The target was a bacterial fluoroacetyl-CoA thioesterase, with the sequence: MVDFARYIPPDASAETQRRVSKAMSVNPPRRPGGEVLSTPALVLVMERTCVRACQRYLPPGFTTVGYHLDVRHLAPLRMGEVVRVRARLEALEGNKLTFQVEAFGPNGQKIGEGIHRRAIIPIKG

The starting design was a 64-residue minibinder, with the sequence: EDFLEDYKKDFVEFLKENEGVTDSDILSVEAKEKGDEYYLEFKFRDKNGNEVEIRVYFRKDILV

The site centred on a target strand running from Val65 to His73, which paired backbone to backbone with the binder's third strand. Alongside it, the binder's first helix lay against a target helix bearing Thr39, Pro40, Leu44 and Glu47, while the binder's tail reached the loops around the target's Pro28 and Pro76. All structures here were predicted, and each effect reflects a computed interface score rather than a measurement.

## Variant 1: Asn18

Aspartate in place of Asn18 left predicted affinity about level, and was not kept. The asparagine had only grazed the target's Leu44 and Arg48. The aspartate brought a negative charge near the target's Glu47, apparently at little cost.

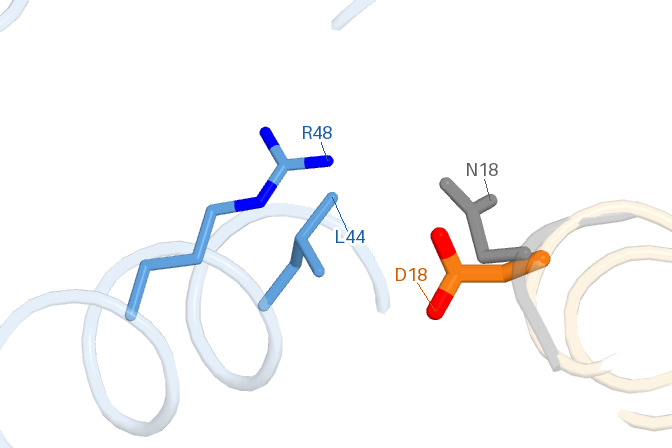
Aspartate in place of Asn18 near Leu44 and Arg48, with the old side chain gray, the new one orange and target residues blue. In every panel, a dashed line is a polar contact in that particular model; only those that persist from model to model count as bonds in the text.

## Variant 2: Phe11, Arg55 and Leu63

With tyrosine in place of Phe11, threonine in place of Arg55 and isoleucine in place of Leu63, computed binding went down, and the edits were dropped. Phe11 had rested on the target's Thr39 and Pro40, and Leu63 on its Pro28. Arg55 had formed a salt bridge with the target's Asp70, which threonine cannot do. The variant could not be placed reliably, so its new contacts were unknown.

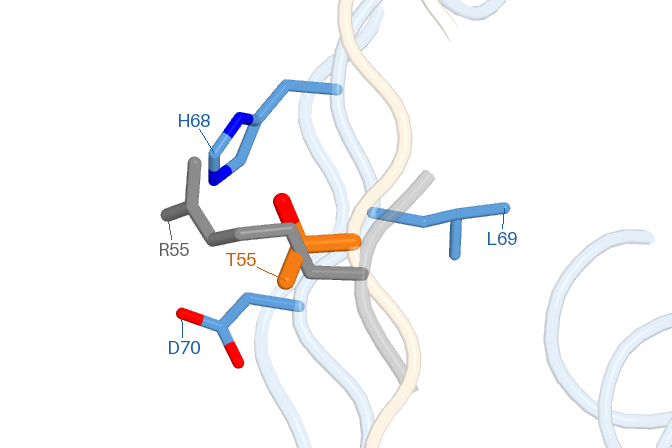
Threonine in place of Arg55, with the target's His68, Leu69 and Asp70.

## Variant 3: Val52

Alanine in place of Val52 scored on a par with the running best and was set aside. The smaller side chain still lay against the target's Tyr67, suggesting that a methyl group sufficed. Next door, the binder's Glu53 gained packing and a hydrogen bond with the target's His68.

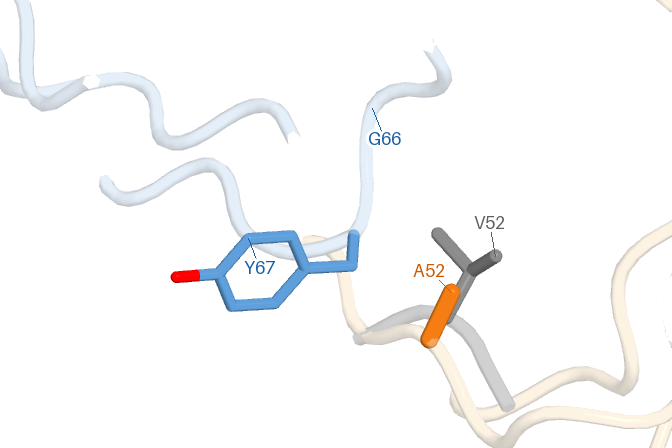
Alanine in place of Val52, with the target's Gly66 and Tyr67.

## Variant 4: Glu19 and Ile62

Glutamine in place of Glu19, with phenylalanine in place of Ile62, was expected neither to help nor to hurt, and neither was retained. Glutamine removed a like charge beside the target's Glu47 but scarcely reached it. Phenylalanine covered the same target stretch as isoleucine, His73 to Pro76.

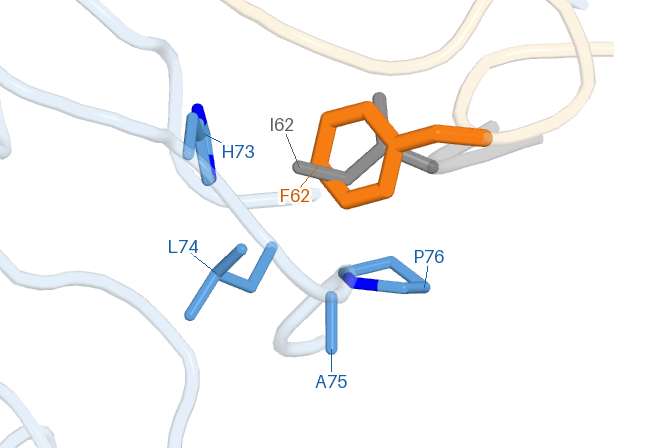
Phenylalanine in place of Ile62, with the target's His73, Leu74, Ala75 and Pro76.

## Variant 5: Tyr7 and Phe11

Computed binding held steady with asparagine in place of Tyr7 and methionine in place of Phe11, so the running best stood. Asparagine kept a hydrogen bond to the target's Thr39, though not the tyrosine's packing or its bond to that residue's backbone. Methionine retained the target's Pro40 but lost Thr39. Aromatic rings thus seemed dispensable here, at least in the starting design.

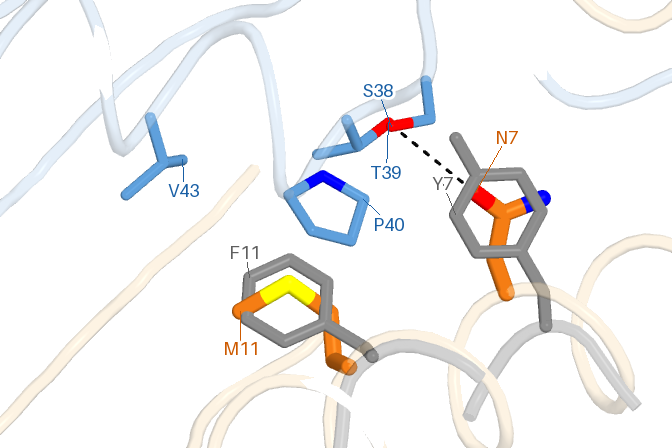
Asparagine in place of Tyr7 and methionine in place of Phe11, with the target's Thr39, Pro40 and Val43.

## Variant 6: Glu37, Glu53 and Arg59

Arginine in place of Glu37, glycine in place of Glu53 and valine in place of Arg59 gave a variant that was inferior by the score and was discarded. No dependable arrangement of the complex emerged. Reversing the charge at position 37 would forfeit a salt bridge with the target's Arg72, and glycine might loosen the pairing strand. Arg59 had also belonged to that strand, lying against the target's Leu74.

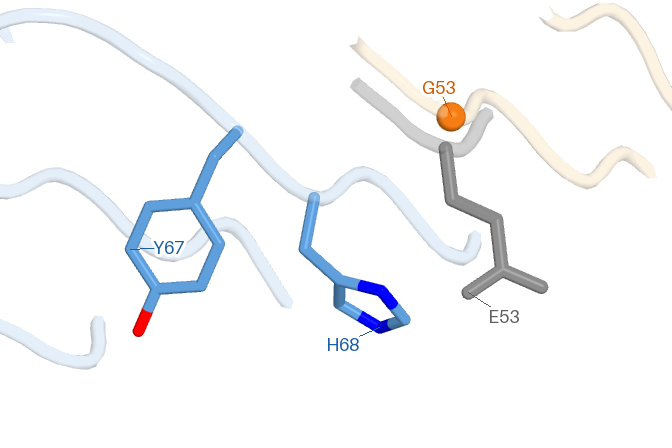
Glycine in place of Glu53, with the target's Tyr67 and His68.

## Variant 7: Asn48

Phenylalanine in place of Asn48 made no appreciable difference to predicted affinity and was not adopted. From a binder loop, the ring settled onto the target's Val65 and Ile121, which asparagine had only brushed. The contacts did not explain why this hydrophobic pairing brought no gain.

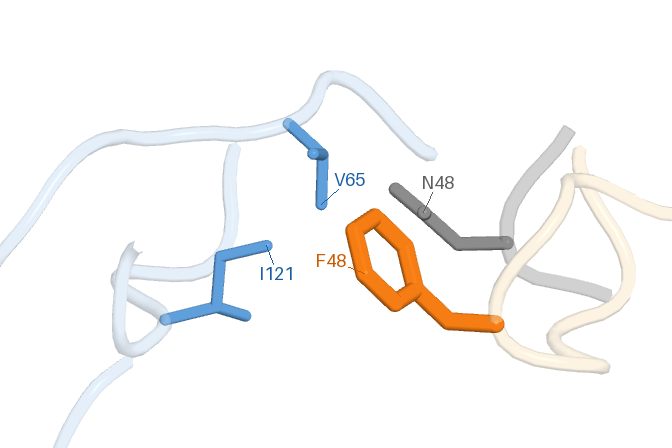
Phenylalanine in place of Asn48, with the target's Val65 and Ile121.

## Variant 8: Phe58 and Val64

With isoleucine in place of Phe58 and glutamine in place of Val64, predicted affinity rose sharply, and this became the running best. Phenylalanine had packed against the target's His73, whereas isoleucine met both His73 and Thr39. A branched side chain, well suited to a strand, may have fitted better between the target's strand and helix. The terminal residue merely traded a faint contact with the target's Pro29 for one with Arg31, but neither edit was tested alone.

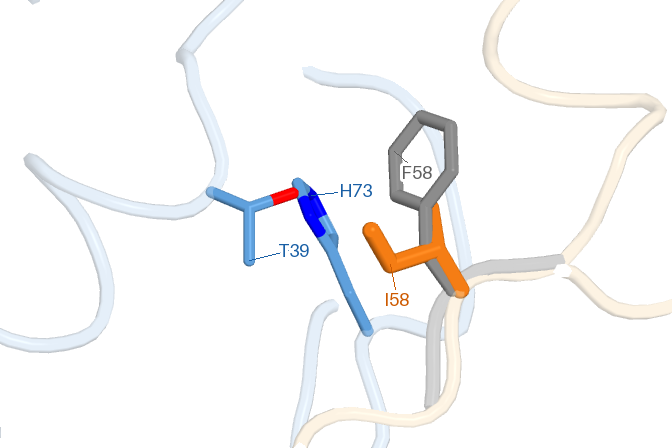
Isoleucine in place of Phe58, with the target's Thr39 and His73.

## Variant 9: Val52 and Gln64

Histidine in place of Val52, with proline in place of Gln64, scored below the running best and was rejected. Histidine kept the target's Tyr67 and added a hydrogen bond to the backbone of its Gly66, while proline lay on the target's Gly34 and Val36. However, the binder's Ile62 lost the target's Pro76, so the rigid proline may have displaced the tail.

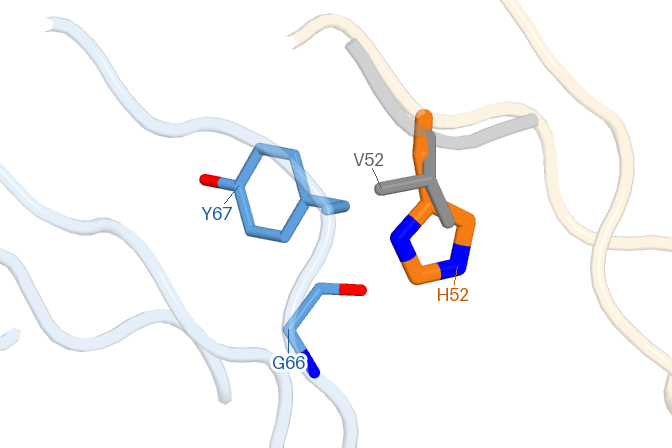
Histidine in place of Val52, with the target's Gly66 and Tyr67.

## Variant 10: Asn18, Glu51 and Val52

Computed binding went up with aspartate in place of Asn18, lysine in place of Glu51 and alanine in place of Val52, and all three were carried forward. Alanine stayed on the target's Tyr67, and the binder's Glu53 again engaged the target's His68. Aspartate and lysine made only marginal contacts, with the target's Leu44 and Tyr67 respectively. The edits at 18 and 52 had each been neutral in the starting design, so the gain may have come from the lysine, the combination or the changed background.

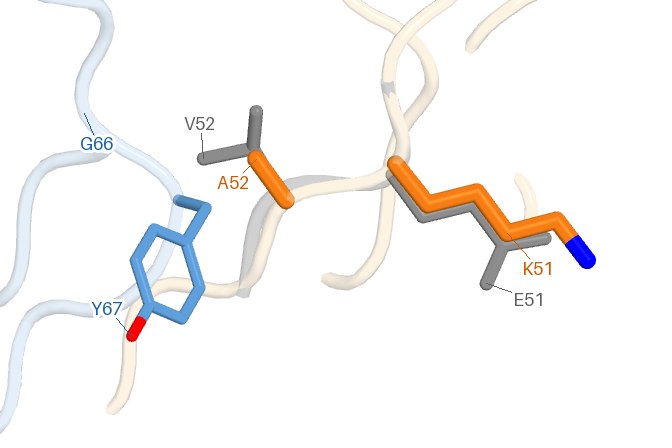
Alanine in place of Val52 and lysine in place of Glu51, with the target's Gly66 and Tyr67.

## Variant 11: Glu19

Lysine in place of Glu19 was superior by the score and joined the running best. A like-charge pairing with the target's Glu47 became a salt bridge. Since the earlier variant containing glutamine had changed little, supplying a positive charge probably mattered more than removing the negative one. The binder's Phe3 also gained the target's Pro29, and its Leu63 formed a backbone hydrogen bond with the target's Arg31.

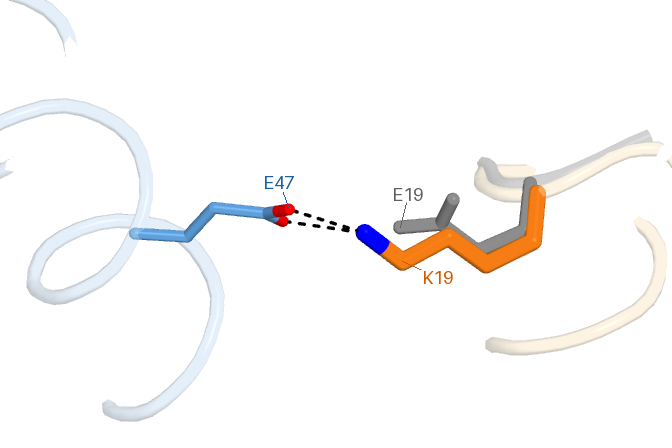
Lysine in place of Glu19, with the target's Glu47.

## Variant 12: Phe11 and Glu53

Tryptophan in place of Phe11, together with asparagine in place of Glu53, was expected to hurt and was not kept. Asparagine preserved the strand pairing and the hydrogen bond to the target's His68, but no longer packed against it. Tryptophan lost the target's Val43, as did the binder's Phe14, and the binder's Phe3 left the target's Pro28 and Pro29. The larger ring may have shifted the helix.

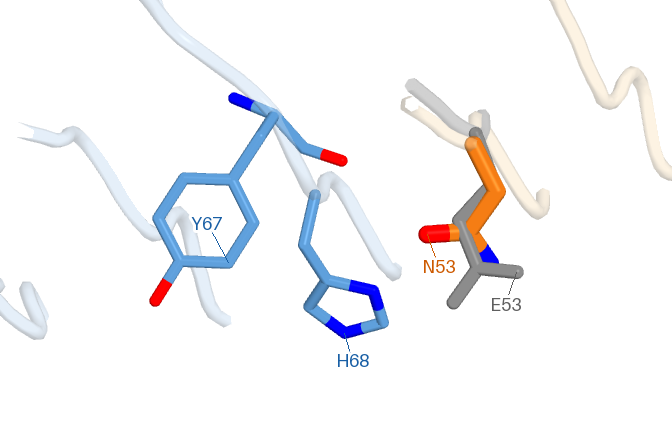
Asparagine in place of Glu53, with the target's Tyr67 and His68.

## Variant 13: Val56

Predicted affinity hardly moved with alanine in place of Val56, and valine stayed. Alanine only skimmed the target's Thr39, on which valine had packed. The binder's Phe11 and Phe14 lost the target's Val43, but its Tyr7 gained packing on the target's Val26 and hydrogen bonds to Thr39, perhaps in compensation.

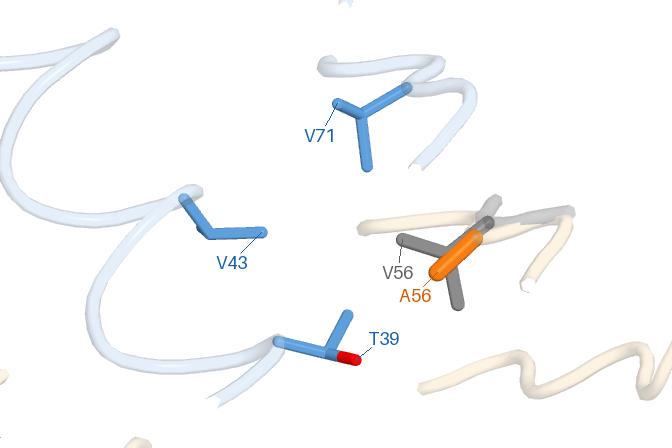
Alanine in place of Val56, with the target's Thr39, Val43 and Val71.

## Variant 14: Asp18, Lys19 and Glu53

Predicted affinity fell with glutamate in place of Asp18, asparagine in place of Lys19 and aspartate in place of Glu53, and the variant was dropped. Glutamate reached the target's Leu44, but asparagine gave up the salt bridge to its Glu47. The shorter acid at 53 still hydrogen-bonded to the target's His68 without packing on it. Either loss could have contributed.

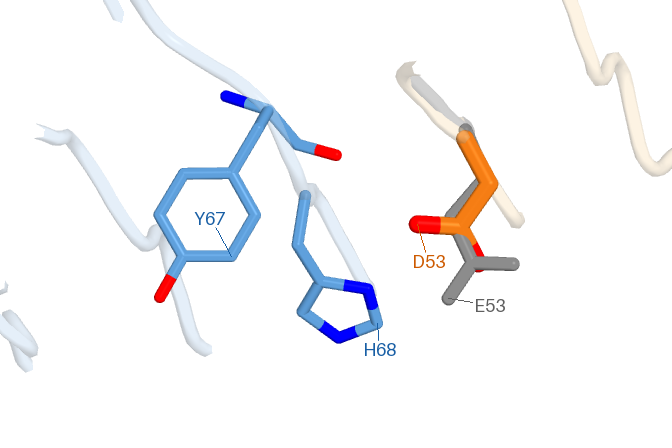
Aspartate in place of Glu53, with the target's Tyr67 and His68.

## Variant 15: Asp2, Leu27 and Val56

Serine in place of Asp2, isoleucine in place of Leu27 and alanine in place of Val56 scored level with the running best, which remained unchanged. Positions 2 and 27 had no lasting contact with the target before or after. The interface rearranged just as it had with the alanine alone.

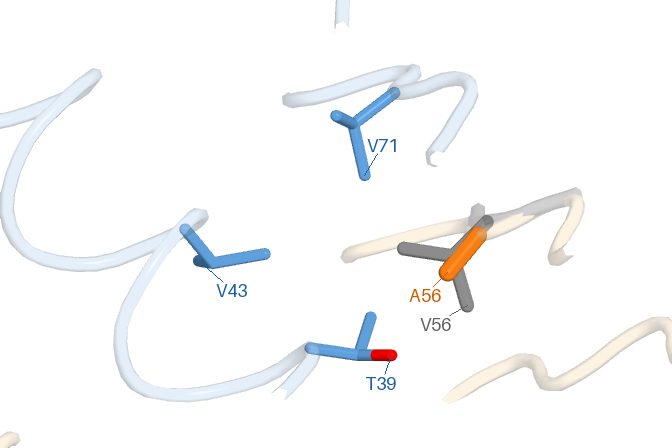
Alanine in place of Val56, shown beside the target's Thr39, Val43 and Val71.

## Variant 16: Val29, Glu33 and Lys34

The variant with isoleucine in place of Val29, proline in place of Glu33 and aspartate in place of Lys34 scored above the running best and replaced it. All three positions lay in the binder's first strand, and none held a steady contact with the target in either design. Contacts therefore offered no explanation, although an effect on the binder's own fold was possible.

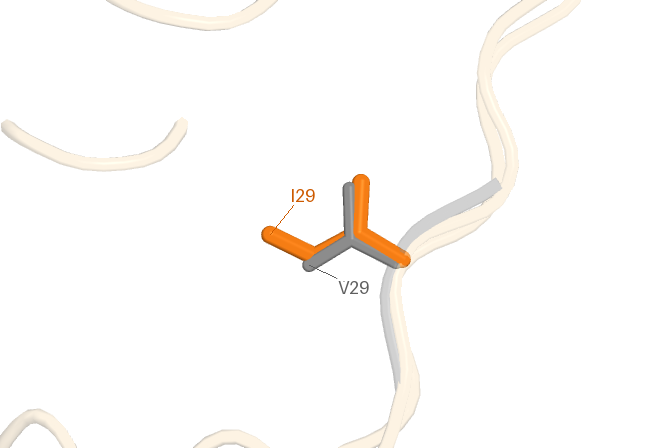
Isoleucine in place of Val29, with no target residue close enough to be drawn.

## Variant 17: Phe11, Glu37 and Glu53

Computed binding went down steeply with proline in place of Phe11, glutamine in place of Glu37 and tyrosine in place of Glu53, and none was retained. Proline, which tends to disrupt helices, lost the target's Thr39, Pro40 and Val43, and the binder's Phe3 and Asp6 came away from the target's Pro28. Glutamine surrendered the salt bridge to the target's Arg72, and tyrosine lay on its His68 without a hydrogen bond. These losses plausibly added up.

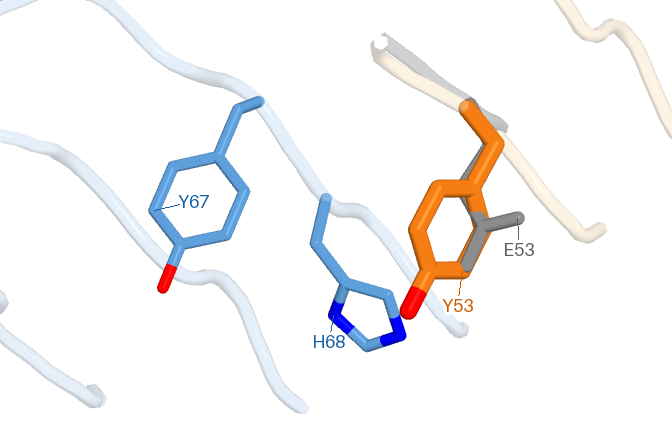
Tyrosine in place of Glu53, with the target's Tyr67 and His68.

## Variant 18: Phe3, Asp6 and Val56

Leucine in place of Phe3, alanine in place of Asp6 and threonine in place of Val56 proved inferior by the score and were discarded. Leucine kept the target's Pro28 but lost Pro29, alanine lost Pro28, and the binder's Asp10 left the target's Pro40. Threonine packed on the target's Thr39. Thinner coverage of the prolines may have been responsible, though a cost from the polar threonine could not be excluded.

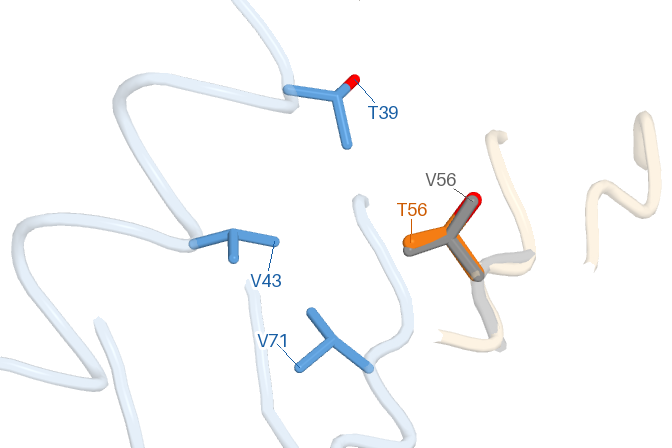
Threonine in place of Val56, with the target's Thr39, Val43 and Val71.

## The final design

The overall best was variant 16, which also carried the edits of variants 8, 10 and 11. It scored far above the starting design, with a confidently predicted interface.

Its sequence was: EDFLEDYKKDFVEFLKEDKGVTDSDILSIEAKPDGDEYYLEFKFRDKNGNKAEIRVYIRKDILQ

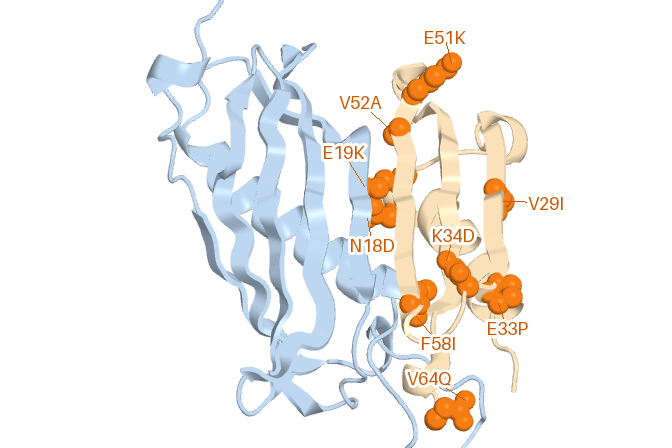
The final complex, with the target pale blue, the binder pale orange and side chains that differ from the start as orange spheres.

The predictions favored a binder whose residues 53 to 59 paired with the backbone of the target's Tyr67, Leu69, Val71 and His73. Along that strand, the best design used isoleucine at 54 against the target's Leu69 and at 58 between its Thr39 and His73, while alanine sufficed at 52. Glutamate at 53 both packed on and hydrogen-bonded to the target's His68, and every variant replacing it scored lower, though always with other edits present.

Complementary charge was favored most clearly for the binder's Lys19 opposite the target's Glu47. The binder's Arg55 and Glu37 likewise matched the target's Asp70 and Arg72. Hydrophobic side chains supplied most of the rest: the binder's Phe11 and Phe14 on the target helix, Phe3 and Leu63 on the loop around the target's Pro28, and Ile62 on the target's His73 to Pro76.

The predictions disfavored variants that broke those salt bridges, put proline, tryptophan or tyrosine at binder position 11, or trimmed the side chains at 3 and 6, although none of these changes was isolated. Extra contacts at the margins, as at binder positions 48, 52 and 64, did not by themselves ensure higher predicted affinity.